The target is a DUF2116 family Zn-ribbon domain-containing protein from Paraflavitalea.

Target sequence: MNNEARTCPTCGKTIKGRADKRFCDDYCRNNYNNQLNSDSVNYVRNVNNILRRNRRILEETMEGVERATARSKAELAKKGYRFDFFTSIFTNKEKETYYYCYEYGFKEIAHDKCIIVRNKTQKLEAAGGKG

Starting minibinder sequence: ESRFERLMRLLRRNRREVAEALREVKDKEGFLEGIAEGEPDAFVHLATLLAKNPKLDEAMEALMQFYGAGDATKEEYERLAKEVEKIINQ

In silico complex, binder last:
């Protein structure tokens, strides 16, 4: 909102009245606020879905494996892994960085490969709820 | 051929390349102790070093198969550590 011809963010019509009026009526104001809340909830939900999908990809890669396995980053990307999303980072004494999606993580190694691991001490999320 | 036997064979067959990959290990005693105890950081570190040389890809995969299975015995870890020690000291 500024000093130029003021337009309602919801409907686009010119706002008339007091200089501090931001919406043409209560209906437009309520719709705008409802849309903002919905967009915020959708964004959070989308990020959570990406993190859960990342975890599932690592979990499936570790199926039948107790401790560690190696994969190329291309193989993970082909499965839909999003490398820019993780829940935590662990850096050990040797300055090696592990990127975790919950209890599963990976460390990058040469030639675009990575080592996938499971942190046995982390609890799974309280997953008893279904979507 | 067991996962352990395959790993040992590949390490021995590629001794020179493995020795070269391991030259950068600063704390050799701690590294070898970690291997003998089955410590995850030692195995990830070993795999990281092997991965730098494509000629060692098969050895790195054998290492991951051996370690990742999770059924290695204490004796196998100790024998692996001794073999790695021989390679480092050659």
């Amino acid at each position: 909102m500024n000093n130029e011809a003021r337009t309602c963010p919801t409907c686009g019509k010119t706002i008339k009245g007091r200089a501090d009026k931001r919406f043409c009526d209560d209906y437009c104001r309520n719709n705008y606020n409802n849309q903002l809340n919905s967009d915020s909830v959708n964004y959070v939900r989308n990020v959570n879905n990406i993190l859960r999908r990342n975890r599932r990809i690592l979990e499936e890669t570790m199926e039948g494996v107790e401790r560690a396995t190696a994969r190329s980053k291309a193989e993970l990307a082909k499965k839909g892994y999003r490398f820019d999303f993780f829940t935590s980072i662990f850096t050990n004494k040797e300055k090696e960085t592990y990127y975790y999606c919950y209890e599963y993580g990976f460390k990058e190694i040469a030639h675009d490969k990575c080592i996938i691991v499971r942190n046995k001490t982390q609890k799974l999320e309280a997953a008893g709820g279904k979507g | 051929e067991s996962r352990f036997e395959r790993l040992m064979r590949l390490l021995r067959r590629n001794r020179r390349e493995v020795a070269e990959a391991l030259r950068e290990v600063k704390d050799k005693e701690g590294f070898l102790e970690g291997i003998a105890e089955g410590e995850p950081d030692a195995f990830v570190h070993l795999a990281t070093l092997l991965a730098k040389n494509p000629k060692l890809d098969e050895a790195m995969e054998a290492l991951m198969q051996f370690y990742g299975a999770g059924d290695a015995t204490k004796e196998e870890y100790e024998r692996l550590a001794k073999e790695v020690e021989k390679i480092i000291n050659q």

All structures and outcomes here are computed, with a prediction rather than an assay deciding each comparison.

## Mutant 1: positions 53 and 61

The starting design, the first template, receives two changes: Asn53 to Leu in a loop and Glu61 to Gln in helix 4. Asn53 has no steady target contact, and Glu61 only grazes target Ala70. With both installed, the binder is predicted to be superior, and it becomes the template.

Neither new residue adds a contact, but binder Val44 now meets target Tyr98, and binder Met64 meets target Ile115. The effect may be indirect and cannot be assigned to either change alone.

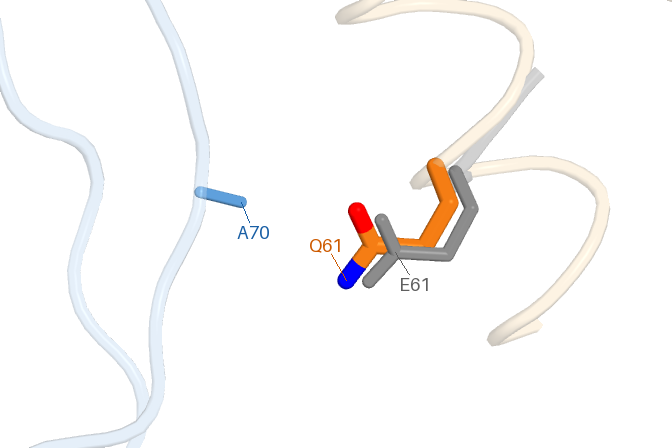
Glu61 to Gln beside target Ala70, with the old side chain gray, the new one orange and the target's residues blue. Here and below, any dashes link polar atoms that lie close in one sampled model; the text goes by what most predictions agree on, which may be fewer bonds.

## Mutant 2: position 68

Gly68 to Leu alters a helix 4 residue whose backbone hydrogen-bonds to the backbone of target Glu66 and Arg67. The prediction flags a large possible loss of affinity, and the template is kept. No reliable binding pose emerges. Such close backbone approach probably leaves no room for a leucine side chain.

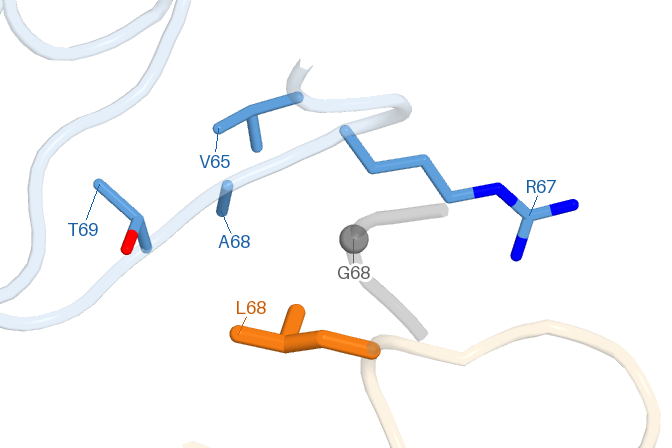
Gly68 to Leu with target Val65, Arg67, Ala68 and Thr69.

## Mutant 3: positions 67 and 68

Tyr67 to Trp and Gly68 to Trp are combined in helix 4. Tyr67 rests against target Arg67 and Ala68, next to the glycine's backbone hydrogen bonds. The pair is predicted to reduce binding greatly and is discarded.

The binder cannot be placed with confidence. Crowding at position 68 would fit both leucine and tryptophan, although the contribution of Trp67 is unresolved.

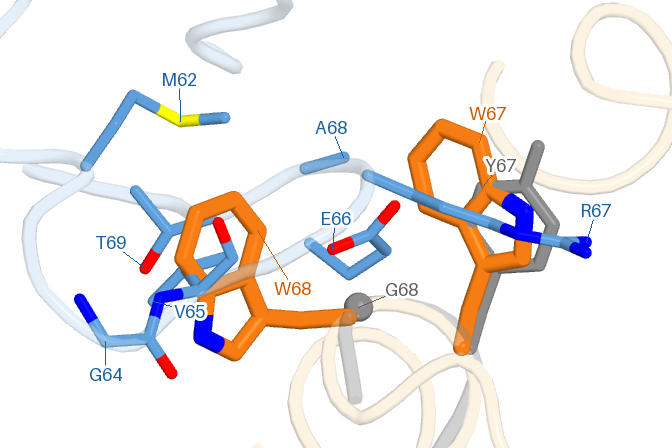
Tyr67 to Trp and Gly68 to Trp, overlaid on the template's pose, near target Glu66, Arg67, Ala68 and Thr69.

## Mutant 4: position 64

Met64 to Val shortens a helix 4 side chain that lies against target Ile115. The computed binding call is essentially no change, so Met64 stays.

Valine touches target Ala68 and Thr69 instead, while binder Val44 loses target Ile115 and binder Met60 loses target Ala70. The gains and losses in packing may cancel.

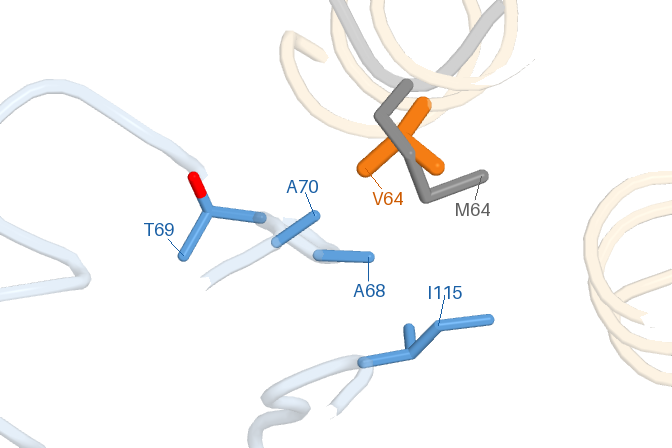
Met64 to Val among target Ala68, Thr69, Ala70 and Ile115.

## Mutant 5: position 60

Met60 to Ile replaces a helix 4 residue in contact with target Ala70. With isoleucine installed, the binder is expected to be inferior, and the template stands.

Ile60 has no steady partner, and the hydrogen bond from binder Thr48 to target Lys107 disappears. Binder Asp41 newly meets target Asn92, and binder His45 engages target Glu94 and Glu96, apparently without compensating. The shorter, branched isoleucine probably lacks methionine's reach.

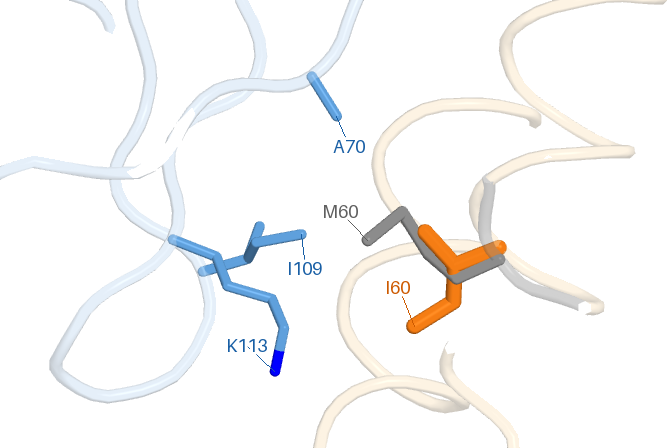
Met60 to Ile with target Ala70, Ile109 and Lys113.

## Mutant 6: positions 45 and 47

His45 to Phe and Ala47 to Ile both lie in helix 3. His45 brushes target Glu94 and Glu96, and Ala47 just reaches target Ile115. The pair is flagged for a large predicted loss of affinity and is not retained.

There is no dependable pose to interpret. Phenylalanine may suit the acidic neighbors poorly, or isoleucine may crowd the helix, but the two effects are not separated.

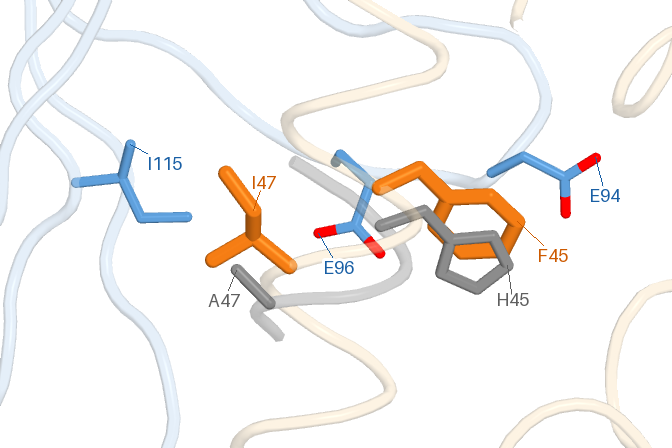
His45 to Phe and Ala47 to Ile with target Glu94, Glu96 and Ile115.

## Mutant 7: position 40

Pro40 to Met changes a helix 3 residue with no consistent target contact. The prediction is that it enhances binding, and this mutant becomes the template.

Met40 lies against target Val117, and binder His45 gains a hydrogen bond to target Glu96. The long, flexible side chain likely extends the hydrophobic interface to a strand residue that proline does not reach.

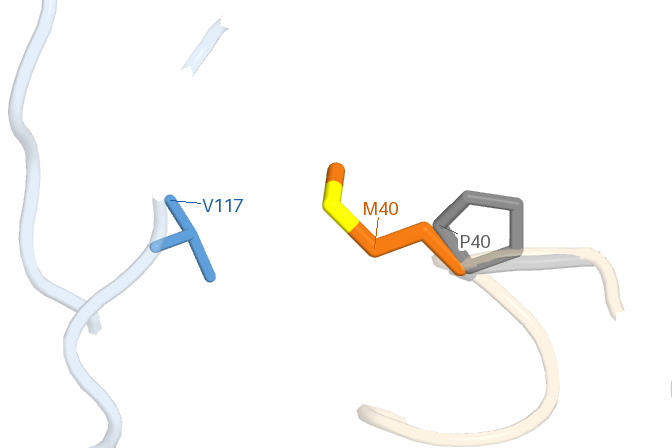
Pro40 to Met beside target Val117.

## Mutant 8: positions 51 and 69

Ala51 to Leu in helix 3 accompanies Ala69 to Val in helix 4. Ala51 sits against target Ile109, whereas Ala69 only skims target Glu66. The modelled binding call is a large loss, and both alanines stay.

The complex has no well-defined arrangement. Leucine may be too bulky for the close approach to target Ile109, though Val69 could also be responsible.

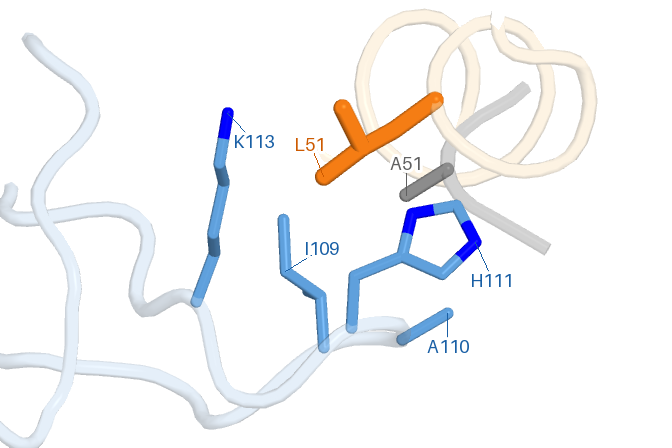
Ala51 to Leu with target Ile109, Ala110, His111 and Lys113.

## Mutant 9: position 79

Arg79 to Glu reverses a charge in helix 5, at a position without steady target contact. With glutamate in place, the binder is predicted to be about equivalent, and the template is unchanged. Glu79 also finds no target partner, which probably explains the indifference to charge.

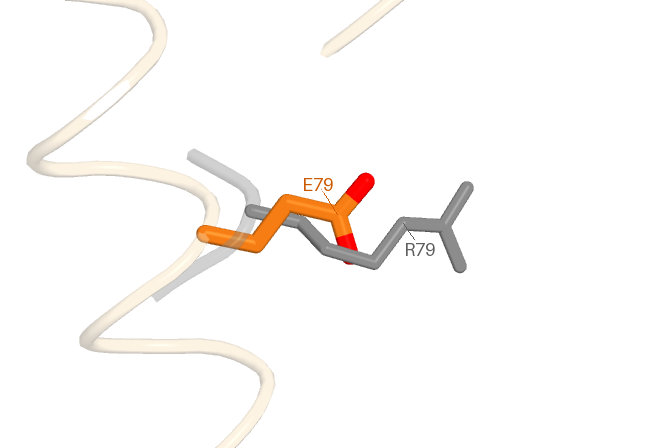
Arg79 to Glu, with no target residue near enough to draw.

## Mutant 10: position 45

His45 to Lys replaces the helix 3 residue that touches and hydrogen-bonds to target Glu96. The prediction flags it as possibly neutral for affinity, and His45 is kept.

Lys45 forms a salt bridge with target Glu94, while binder Val44 loses contact with target Tyr98. One polar interaction with this acidic patch seems to substitute for another.

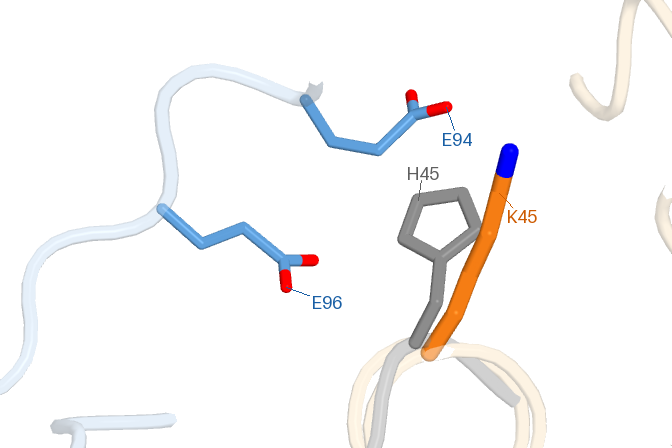
His45 to Lys with target Glu94 and Glu96.

## Mutant 11: position 60

Met60 to Gln puts an amide where helix 4 meets target Ala70. The change is computed to reduce binding sharply and is dropped.

Gln60 only grazes target Ala70 and Ile109. Binder Lys52 and Pro54 lose their contacts with target His111, although binder Met64 gains target Ala68 and Thr69. Together with the isoleucine result, this suggests that position 60 needs both reach and nonpolar character.

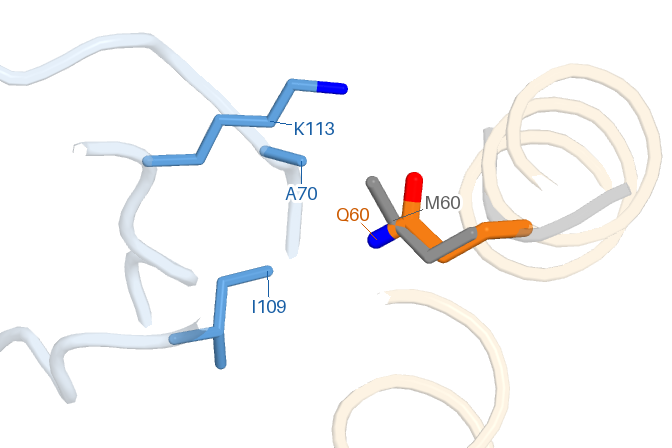
Met60 to Gln with target Ala70, Ile109 and Lys113.

## Mutant 12: positions 55 and 75

Lys55 to Val in a loop is paired with Glu75 to Lys in helix 5. Neither original residue steadily touches the target. The predicted binding call is no appreciable change, and neither is carried forward. Both replacements likewise stay out of the interface, consistent with that result.

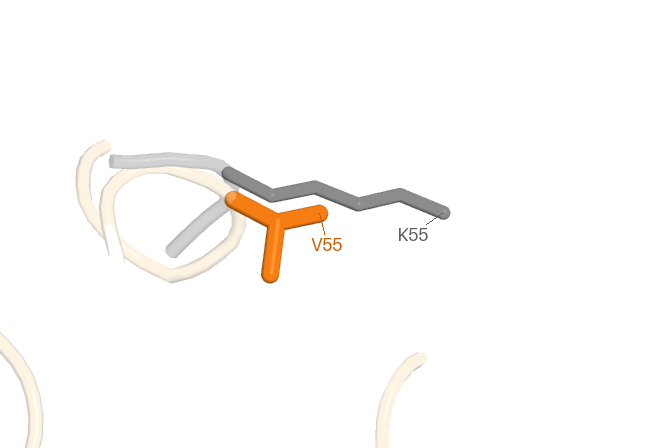
Lys55 to Val, with no target residue close enough to show.

## Mutant 13: positions 40 and 44

Met40 to Ser and Val44 to Pro alter helix 3. Met40 contacts target Val117, and Val44 nestles among target Tyr98, Lys107 and Ile115. With both installed, the binder is expected to be far inferior, so the template remains.

No trustworthy pose is obtained. Serine offers little nonpolar surface, and proline can distort a helix because it lacks a backbone hydrogen-bond donor. Either or both could account for the loss.

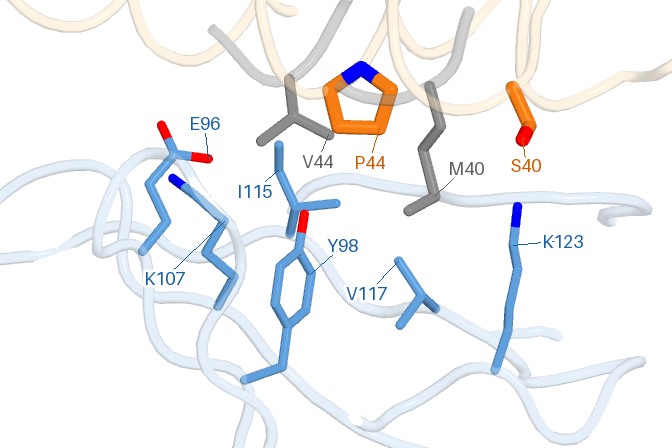
Met40 to Ser and Val44 to Pro with target residues including Tyr98, Lys107, Ile115 and Val117.

## Mutant 14: position 77

Tyr77 to Arg changes a helix 5 residue that hydrogen-bonds to target Arg67. It is flagged as having little predicted effect on affinity, and Tyr77 stays.

Arg77 makes no lasting contact, while binder Met40 and Asp41 both engage target Tyr98. The tyrosine's hydrogen bond may be dispensable, or these distant gains may offset its loss.

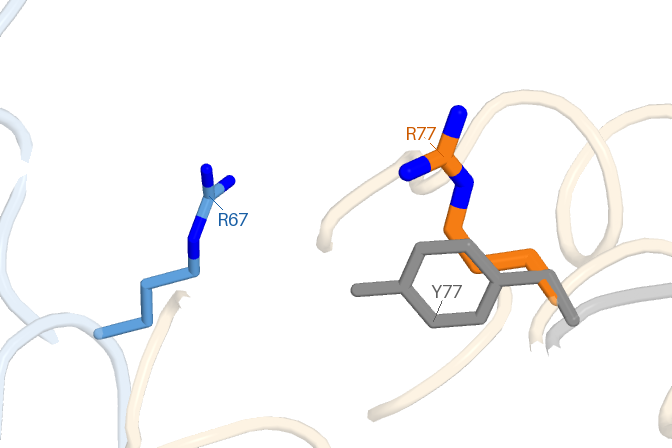
Tyr77 to Arg beside target Arg67.

## Mutant 15: position 51

Ala51 to Ser adds a hydroxyl where helix 3 touches target Ile109. The prediction is that it does little to binding, and the template is retained.

Serine preserves that contact and hydrogen-bonds to the backbone of target Ala110. A small side chain appears to fit, but the new bond may only repay the cost of removing water from the hydroxyl.

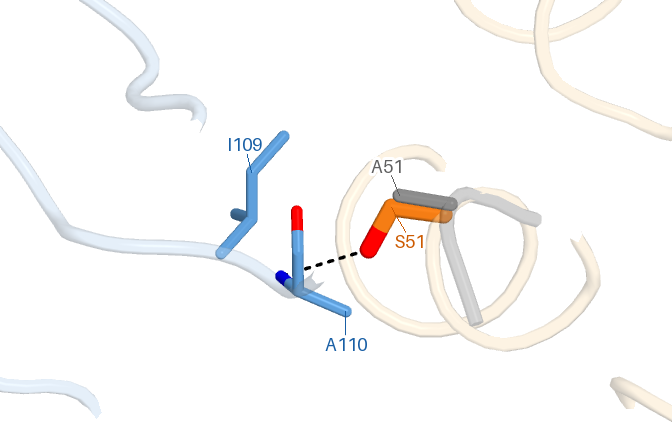
Ala51 to Ser with target Ile109 and Ala110.

## Mutant 16: position 64

Met64 to Val is now made in the template carrying Met40, where this helix 4 residue contacts target Ala70 and Ile115. The computed binding call is a gain, and the mutant becomes the template.

Val64 again rests on target Ala68 and Thr69. Target Tyr98 gains packing from binder Met40 and a hydrogen bond from binder Asp41, while binder Lys52 loses its backbone bond to target His111 and binder Met60 leaves target Ala70. Because the same change is neutral with Pro40, valine may seat the binder in a way that pays off when methionine can reach Tyr98.

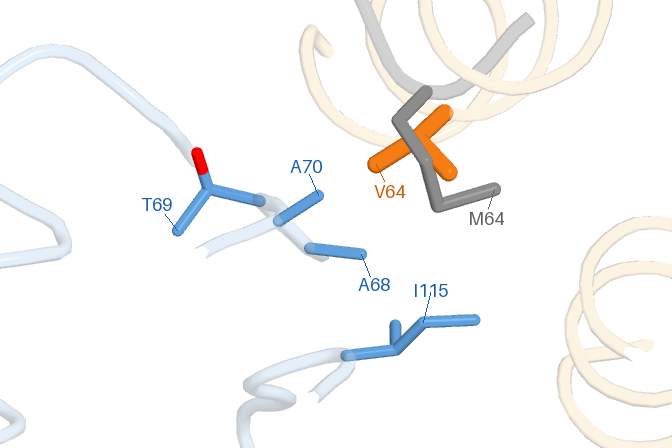
Met64 to Val with target Ala68, Thr69, Ala70 and Ile115.

## Mutant 17: positions 40 and 64

Met40 to Glu is combined with the reversion Val64 to Met. Met40 touches target Tyr98 and Val117 from helix 3, and Val64 touches target Ala68 and Thr69 from helix 4. With these installed, the binder is predicted to be inferior, and neither is kept.

Glu40 reaches only Val117, and Met64 returns to target Ala70 and Ile115. Binder Lys52 and Met60 regain their earlier contacts, but binder Asp41 and Val44 lose Tyr98, and binder His45 loses its bond to target Glu96. A charge may suit the nonpolar patch poorly, although the reversion alone could explain the decline.

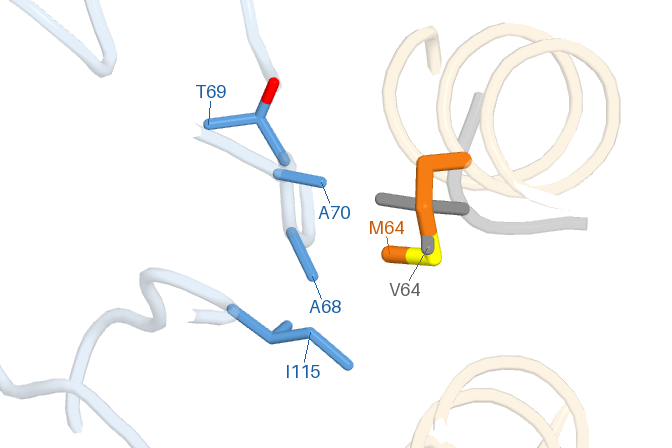
Val64 to Met with target Ala68, Thr69, Ala70 and Ile115.

## Mutant 18: position 40

Met40 to Val shortens the helix 3 side chain spanning target Tyr98 and Val117. The prediction flags a possible affinity loss, and Met40 is retained.

Valine scarcely reaches Val117, and binder Asp41 loses its hydrogen bond to Tyr98. Hydrophobicity without length seems insufficient here.

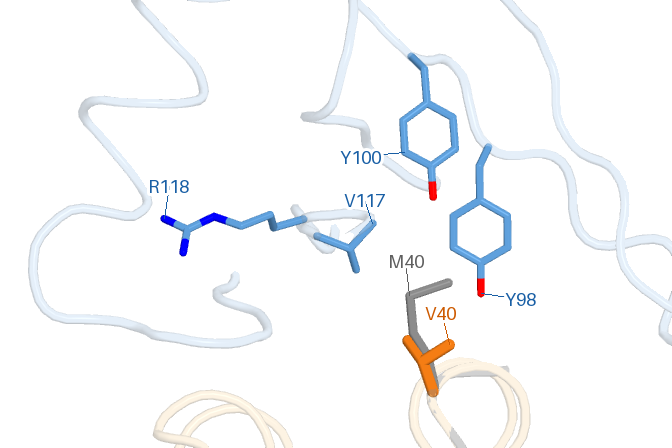
Met40 to Val with target Tyr98, Tyr100, Val117 and Arg118.

## Final design

Mutant 16 is the best overall and is predicted to bind far better than the starting design, with a confidently modelled interface. It carries Pro40 to Met, Asn53 to Leu, Glu61 to Gln and Met64 to Val.

Final sequence: ESRFERLMRLLRRNRREVAEALREVKDKEGFLEGIAEGEMDAFVHLATLLAKLPKLDEAMQALVQFYGAGDATKEEYERLAKEVEKIINQ

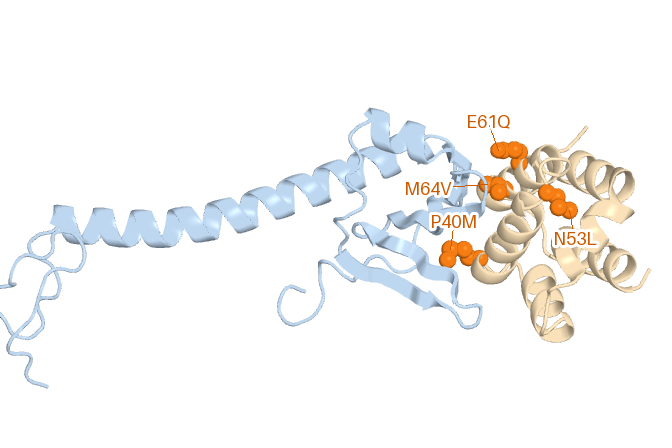
The final complex, with the target pale blue, the binder pale orange and the side chains that differ from the start as orange spheres.

## What the target wants

The predictions favor a binder that lays helices 3 and 4 across the target's strands with mostly nonpolar side chains. Long, flexible methionine is preferred at position 40, against target Tyr98 and Val117, and at position 60, which touches target Ile109 in the final design. Binder Val44 sits among target Tyr98, Lys107 and Ile115. Valine at position 64 covers target Ala68 and Thr69 and is favored once Met40 is present.

Close approaches appear to need small residues: glycine at position 68, for backbone bonding to target Glu66 and Arg67, and alanine or serine at position 51. Binder Tyr67 adds packing on target Arg67 and Ala68.

Polar contacts complete the site, with binder Asp41, His45, Thr48 and Asp57 meeting target Tyr98, Glu96, Lys107 and Lys113, respectively. Of these, only position 45 is varied, and it tolerates lysine. The changes at binder positions 55, 75, 77 and 79 make little predicted difference.

The predictions disfavor bulk at position 68, a short side chain at 40, and a branched or polar replacement at 60. Proline at 44, phenylalanine at 45 and larger residues at 47, 51, 67 and 69 also warrant caution, although each appears only alongside another change.